An antibody Fv against a HicB-like antitoxin protein

The starting design is an antibody Fv set against a HicB-like antitoxin domain-containing protein from Chloroflexota, with VH lying across the target's strands and adjoining loops, and VL reaching along a helix. All structures and outcomes here are computed from predicted complexes and their interfaces, and none is measured.

Target sequence: MEFPALIDGEDGAFGVVFPDIPGVAAMGNTVEEALRNAEDALKDYAIETEVDGEELACPSPMQSVEVPEGSRVVSVSLVLPEVKVS

Starting design: VH: QVQLQQPGAELVKPGASVKLSCKASGYSFTFFFMNWVKQRPGQGLEWIGNILSYNGYTHYNEKFKNKATLTVDTSSSTAYMQLSSLTSDDSAVYYCANLYGEKSYWGQGTLVTVSA VL: DIVMTQAAPSVPVTPGESVSISCRSSKSVVSSSGTSLLYWFLQRPGQSPQLLIYRATNRLSGVPDRFSGSGSGTAFTLRISRVEAEDVGVYYCLQNLRLRYTFGAGTKLELK

A model of the two together, with the target as the first chain:
């Protein structure tokens, strides 16, 4: 699954938010680090949502996302992890 | 440079409310959580909660869920925390703070004194 | 929520000695990618807290190399070799897994 994400900042301080998932965000020193942390946050969201028995948010089309001045829209992949059986 | 500006002090009466401000500059405010931290004199740091400017999403420490209300004004790059039903236990320094990857920015703190 | 425990409320030290400050979490503070989201702060008297160590082991630029962080998962240590007078203050650990922050109660470093 591919979620739109918004990134803004400068070296040492990048923030990433997900328009479709209000409680998920990430930060990093570089764009690359911030996006890796965003992937981790998205995986954590997916694990918690599956454990709670809730449905994952549906990704919006990239062109429908409002992009604030100074920010960029990017795509962040969610690779669904296997849920451990206990 | 990133700066978080807070008023130095607030003197308030028991039972009243106070609204503390934290004005951010030197970075894009929208995509970062603003954290609020309480420190009573001679005591440790307690996390109150945070707010994401992008969409107003909040996390609260359970202890402060009925005491603090976090808001933002994105147009002025200012975060707010309202403290309600003030008692002497609320007398403390209140910091706003951000942690960005390897960076950490703290306001100088607002000393709230609750006194009749 | 994750409780952060710093067992020693204070540590007396003579300048030139080495000390270790412990921090334990009630649950793992490791992200999905294996990063320990554990931070060490120093608060000197009358000042705001300042970051020393990020992600358990990484010394912030400008922090003296006598400071080092170690540990993973639930148990962490800040080591200060050859303590100097300027190192006096309160040391806090912080975790921020899933953007929910928890501080330890603090460990005060005091000169004997």
């Amino acid at each position: 699954m591919e979620f739109p994400a918004l990134i803004d900042g400068e070296d040492g301080a990048f923030g990433v938010v997900f328009p479709d998932i209000p409680g998920v965000a990430a930060m990093g020193n570089t764009v690359e680090e911030a996006l890796r942390n965003a992937e981790d946050a998205l995986k954590d969201y997916a694990i918690e949502t599956e454990v709670d028995g809730e449905e994952l948010a549906c990704p919006s089309p990239m062109q429908s996302v409002e992009v604030p001045e100074g920010s960029r829209v990017v795509s962040v992949s969610l690779v669904l992890p296997e849920v451990k059986v206990s | 440079q990133v700066q978080l500006q807070q008023p130095g002090a607030e003197l308030v009466k028991p039972g009243a409310s106070v609204k503390l401000s934290c004005k951010a500059s030197g970075y894009s405010f929208t995509f970062f959580f603003m954290n609020w931290v309480k420190q009573r004199p001679g005591q440790g740091l307690e996390w109150i909660g945070n707010i994401l400017s992008y969409n107003g999403y909040t996390h609260y420490n359970e202890k402060f869920k009925n005491k603090a209300t976090l808001t933002v004004d994105t147009s002025s790059s200012t975060a707010y925390m309202q403290l309600s039903s003030l008692t002497s236990d609320d007398s403390a320094v209140y910091y706003c703070a951000n942690l960005y990857g390897e960076k950490s920015y703290w306001g100088q703190g607002t000393l709230v004194t609750v006194s009749a | 929520d994750i409780v952060m425990t710093q067992a020693a409320p204070s540590v007396p030290v003579t300048p030139g000695e080495s000390v270790s400050i412990s921090c334990r979490s009630s649950k793992s503070v490791v992200s999905s990618s294996g990063t320990s989201l554990l931070y060490w702060f120093l608060q000197r008297p009358g000042q705001s807290p300042q970051l020393l160590i990020y992600r358990a082991t990484n010394r912030l630029s400008g922090v003296p190399d006598r400071f080092s962080g170690s540990g993973s998962g639930t148990a962490f240590t800040l080591r200060i070799s050859r303590v100097e007078a300027e190192d006096v203050g309160v040391y806090y650990c912080l975790q921020n897994l899933r953007l929910r922050y928890t501080f330890g109660a603090g460990t005060k470093l005091e000169l004997k």

Numbering is sequential along each chain. In CDR-H1, VH Phe31 nestles among the target's Leu6, Ile7, Asp8, Gly15, Val17, Pro68 and Ser71, while VH Ser28 hydrogen-bonds to Asp8. CDR-H2 covers target Val17, Pro19, Pro22 and Gly23, and CDR-H3 sits by Met27 and Asn29. The helix presents an acidic face, where VL Ser32 and Ser33 hydrogen-bond to target Asp44 and Asp40, and VL Arg55 and Arg98 form salt bridges with Glu33 and Glu48. Each candidate is compared with the current lead, initially this design.

The first candidate combines VH L52V and Y57H and ranks about level with the start. The shorter valine touches target Ala25 instead of Val17, while histidine keeps the tyrosine's place against Pro22 and Gly23. New hydrogen bonds from VH Thr30 and His59 may offset some packing lost by VH Phe32. Neither swap is kept.

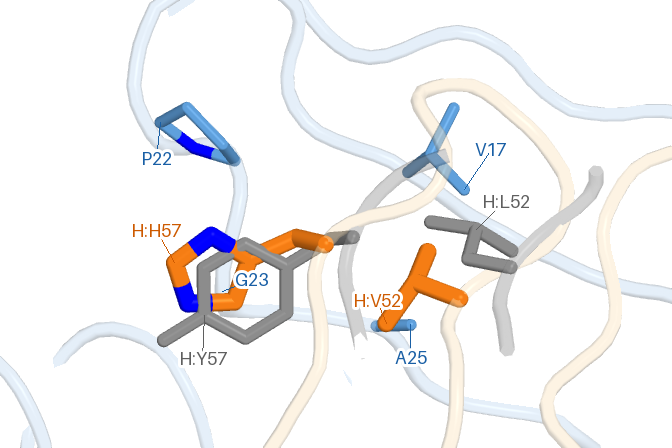
VH L52V and Y57H near target Val17, Pro22, Gly23 and Ala25, with old side chains gray, new ones orange and target residues blue. In every panel, a dashed line is a polar contact in that particular model; some don't hold up in repeat predictions, and the text doesn't count them.

Pairing VH F31K with VL R55H leaves predicted affinity essentially unchanged. Lysine's long hydrocarbon stem preserves much of the ring's packing, and its amine makes a salt bridge with target Asp8 and a hydrogen bond to Ser71. The VL histidine gives up the bridge to target Glu33. A gain and a loss may cancel here, or both may be small, and the start remains the current lead.

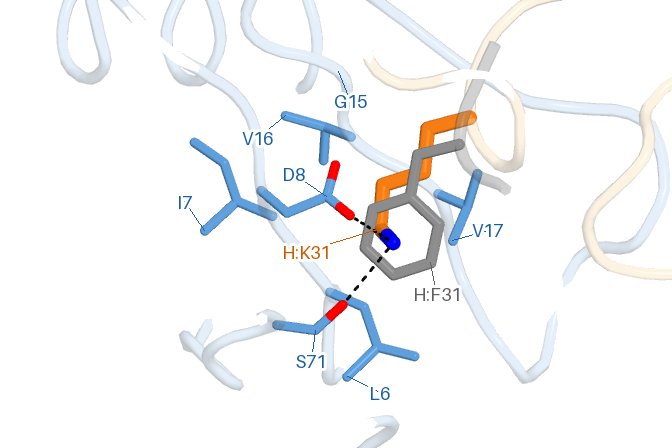
VH F31K among target Leu6, Ile7, Asp8, Gly15, Val16, Val17 and Ser71.

Together, VH F32L and VL R98D are predicted to diminish binding. Leucine holds on to target Met27 but lets go of Ala13, Phe14 and Gly15. In VL, an arginine paired with target Glu48 becomes an aspartate close to Asp44. Repulsion from the acidic helix is a plausible cost, though it cannot be separated from the lost packing. Both swaps are dropped.

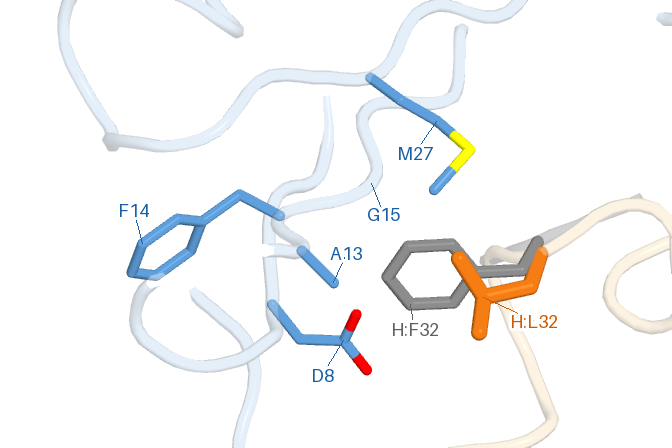
VH F32L with target Asp8, Ala13, Phe14, Gly15 and Met27.

With VH K103N alone, predicted affinity increases. The lysine rests against target Gly12, whereas the asparagine hydrogen-bonds to Asn29. A compact amide with a matching partner seems to suit this spot better than a flexible, charged chain, even though VH Tyr100 loses touch with target Ala13. This candidate becomes the current lead.

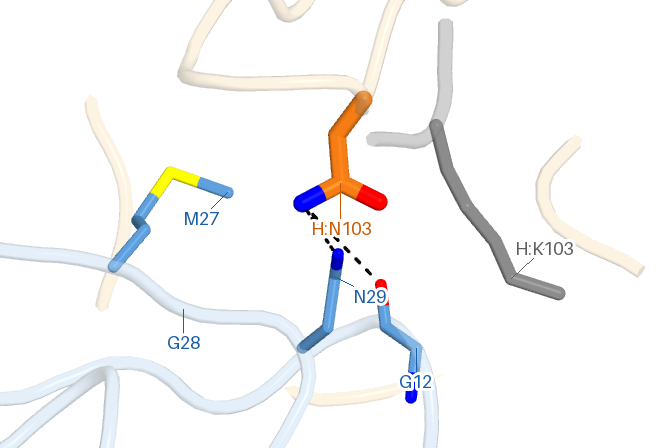
VH K103N beside target Gly12, Met27, Gly28 and Asn29.

On that background, VL S33M makes no appreciable difference to the ranking and is not retained. Serine's hydrogen bond to target Asp40 disappears, and methionine lies against Asp40 and Lys43. This looks like an even trade of polar contact for packing.

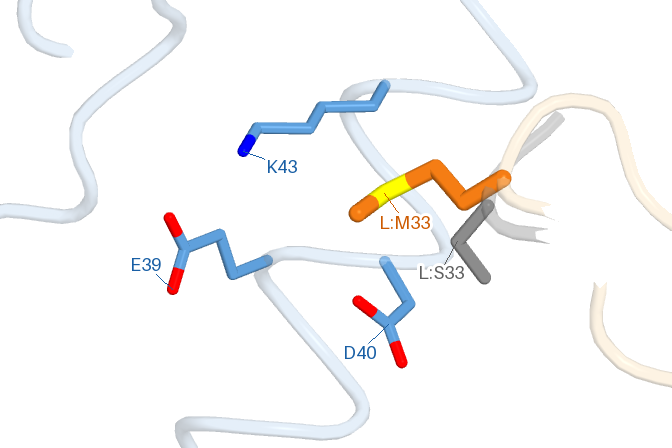
VL S33M near target Glu39, Asp40 and Lys43, with the old binder overlaid on the new pose.

The candidate carrying VH Y27M ranks lower than the current lead. The tyrosine has no consistent contact with the target, and methionine only grazes Glu10 and Ala13. Elsewhere, VH Tyr100 regains target Ala13 and VH Asn55 stops packing against Pro22. These small shifts do not clearly explain the decline, and the tyrosine stays.

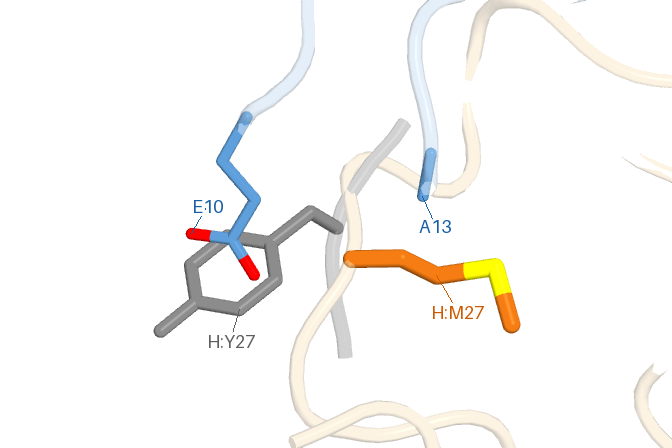
VH Y27M with target Glu10 and Ala13.

VH N98D is inferior by the score and is set aside. Both amide and acid merely brush target Met27, while VH Thr30 gains a hydrogen bond to Asp8 and VH Asn55 loses its packing against Pro22. Extra negative charge may be unwelcome facing an acidic target, but the contacts show no specific cause.

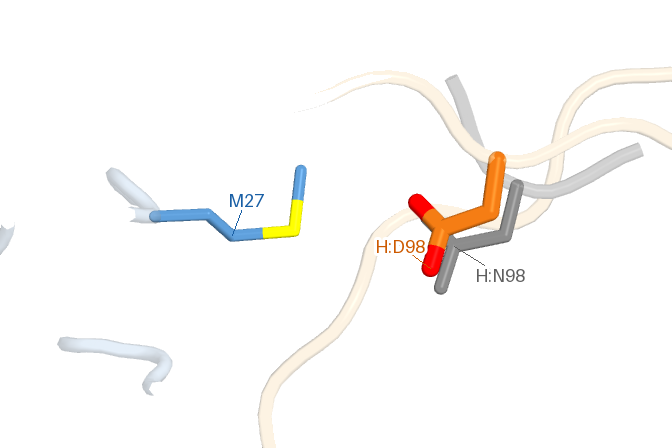
VH N98D next to target Met27.

When VH F31D and VL S32D are made together, predicted affinity decreases sharply. The complex can no longer be modelled reliably, so there are no new contacts to read. In the current lead, VH Phe31 covers a largely nonpolar patch beside target Asp8, and VL Ser32 hydrogen-bonds to Asp44 and the backbone of Asp40. The swaps would remove the ring and put an acid beside a target acid at each site. Either could be responsible, and neither goes forward.

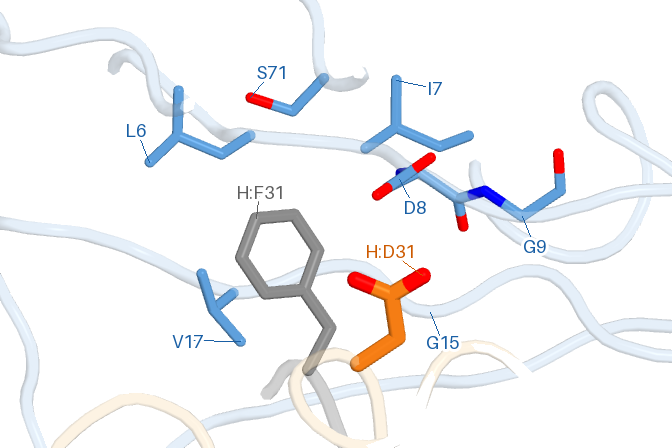
VH F31D, overlaid on the earlier design's pose, with target Leu6, Ile7, Asp8, Gly15, Val17 and Ser71.

A candidate with VH F32L and N103P ranks lower. By now VH Phe32 packs only against target Met27, and leucine does the same. Proline touches target Gly12, Met27, Gly28 and Asn29, but cannot make asparagine's hydrogen bond to Asn29. Losing that bond is a reasonable suspect given the K103N result, although leucine or proline's rigid backbone may contribute. The current lead stands.

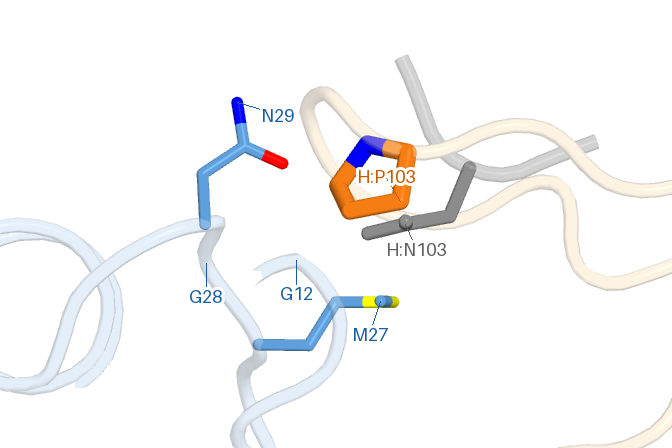
VH N103P with target Gly12, Met27, Gly28 and Asn29.

Predicted affinity holds steady with VH Y57F. Either ring lies against target Pro22 and Gly23, as histidine does in the first candidate, which suggests that the hydroxyl adds little. The swap is not carried forward.

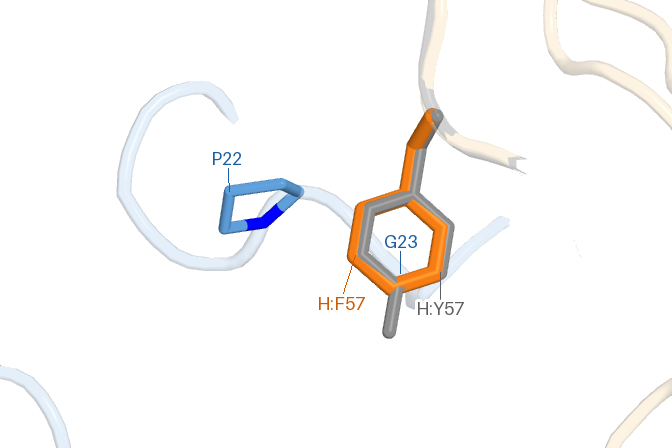
VH Y57F against target Pro22 and Gly23.

VH Y100I ranks about the same as the current lead. Tyrosine contacts target Ala26 and Met27, while isoleucine settles against Ala13. One nonpolar contact apparently substitutes for another, and the lead keeps its tyrosine.

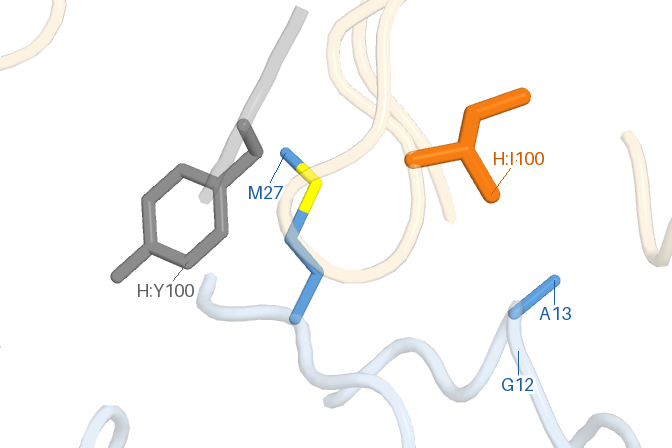
VH Y100I near target Gly12, Ala13 and Met27, with the old binder overlaid on the new pose.

Combining VH S28D with Y100R is predicted to diminish binding, and both are discarded. Where serine sits against target Asp8, aspartate brings a like charge close to it. Arginine keeps the tyrosine's contact with target Met27 but loses Ala26. Repulsion at Asp8 is a natural reading, though the arginine may share the cost.

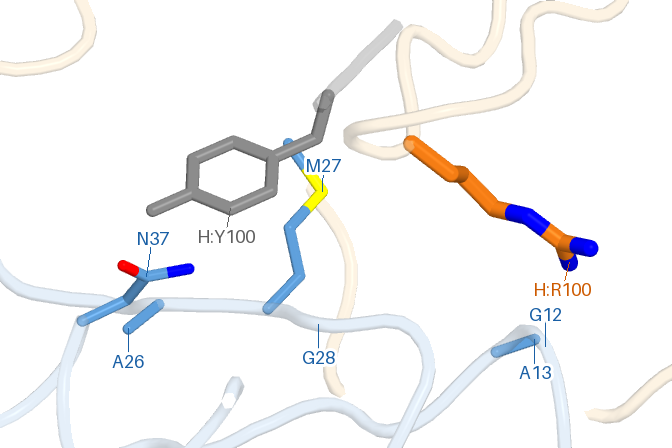
VH Y100R among target Gly12, Ala13, Ala26, Met27, Gly28 and Asn37.

Combining VH T30R with F32S is predicted to boost binding. Threonine makes no lasting target contact in the current lead, but arginine is long enough to form a salt bridge with Asp8 and a hydrogen bond to the backbone of Glu69. Serine still touches target Met27 in the ring's absence, and VH Phe33 picks up Gly23. The new charge pair is the likeliest explanation, although neither swap is tested alone. Both join K103N in the current lead.

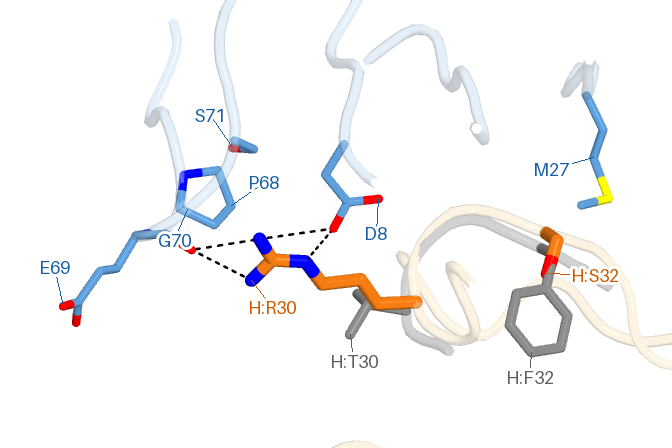
VH T30R and F32S with target Asp8, Met27, Pro68, Glu69, Gly70 and Ser71.

VH Y27M returns on this new background and leaves the ranking about where it is. Glancing contacts with target Ala13 and Met27 give way to equally faint ones with Glu10 and Ala13. VH Ser28 also gains packing against target Phe14, and VH Tyr105 a hydrogen bond to the Gly12 backbone. The swap is not kept, but the contrast with its earlier result suggests that its cost depends on the surrounding residues.

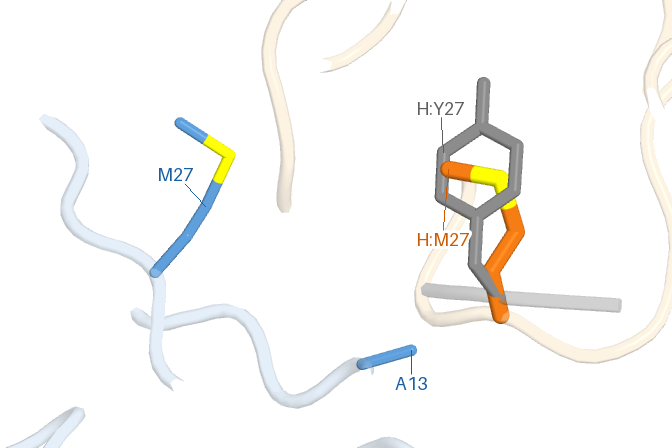
VH Y27M with target Ala13 and Met27.

The candidate with VH S104T and VL T35K is superior by the score. VH position 104 has no regular target contact before or after. VL Thr35 has none either, but lysine reaches the helix, forming a salt bridge with target Asp40 and a hydrogen bond to Asn37. VH Asn103 gains a hydrogen bond to the target's Gly12 backbone, while VL Ser32 loses one to Asp44 and its packing against Lys43. The lysine's complementary charge probably helps, though an indirect effect of the VH threonine cannot be excluded. Both swaps enter the current lead.

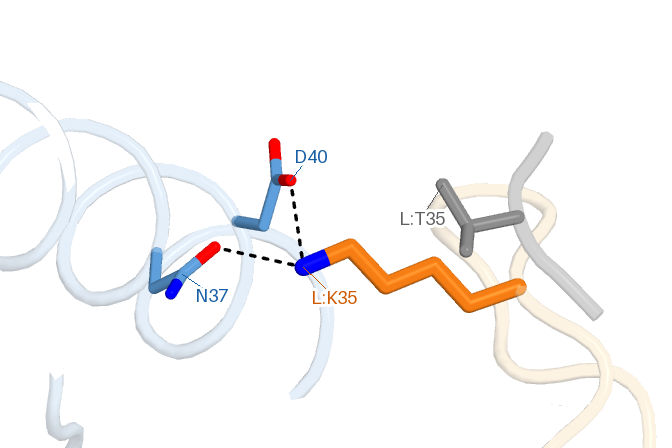
VL T35K beside target Asn37 and Asp40.

With VH Y54F, predicted affinity stays much the same. Phenylalanine covers target Leu6, Val17 and Pro19 just as tyrosine does, so the ring appears sufficient on this nonpolar surface. The current lead is unchanged.

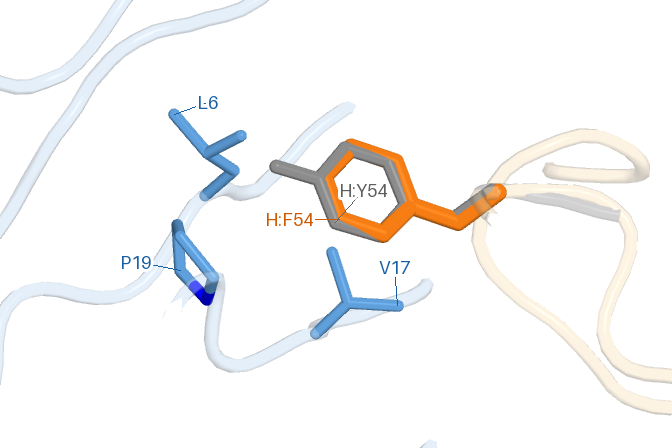
VH Y54F against target Leu6, Val17 and Pro19.

The best design overall carries VH T30R, F32S, K103N and S104T, with VL T35K. It ranks far higher than the start, and its interface is predicted with confidence.

Final design: VH: QVQLQQPGAELVKPGASVKLSCKASGYSFRFSFMNWVKQRPGQGLEWIGNILSYNGYTHYNEKFKNKATLTVDTSSSTAYMQLSSLTSDDSAVYYCANLYGENTYWGQGTLVTVSA VL: DIVMTQAAPSVPVTPGESVSISCRSSKSVVSSSGKSLLYWFLQRPGQSPQLLIYRATNRLSGVPDRFSGSGSGTAFTLRISRVEAEDVGVYYCLQNLRLRYTFGAGTKLELK

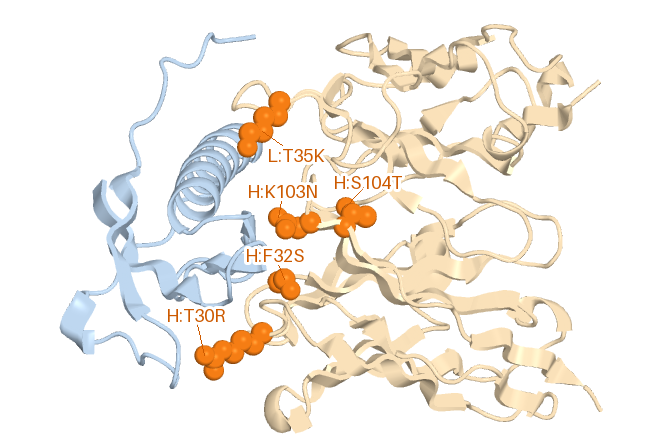
The whole final complex, with the target pale blue, the binder pale orange and side chains that differ from the start as orange spheres.

For this target, the predictions favor nonpolar cover over the strands with positive charge at the acidic margins. VH Phe31, Leu52 and Tyr54 cover the patch around target Leu6 and Val17, VH Phe33 and Tyr57 lie along the stretch from Pro22 to Ala25, and VH Tyr100 sits over Met27. This packing allows some latitude: the hydroxyls at VH 54 and 57 appear dispensable, isoleucine serves at VH 100, and VH 32 can be small, at least alongside VH Arg30.

The higher-ranking designs add polar side chains that reach a partner: an amide at VH 103 for target Asn29, and long basic residues at VH 30 for Asp8 and VL 35 for Asp40, each of the latter introduced with a companion swap. VL Ser32, Ser33 and Arg98 complete the contact with the helix. The main thing to avoid is new negative charge, especially near target Asp8 or the helix, since every candidate that adds an aspartate ranks lower, albeit usually with a second swap present. More packing alone is not a reliable gain, and the predictions give no reason to surrender the hydrogen bond to target Asn29 for it.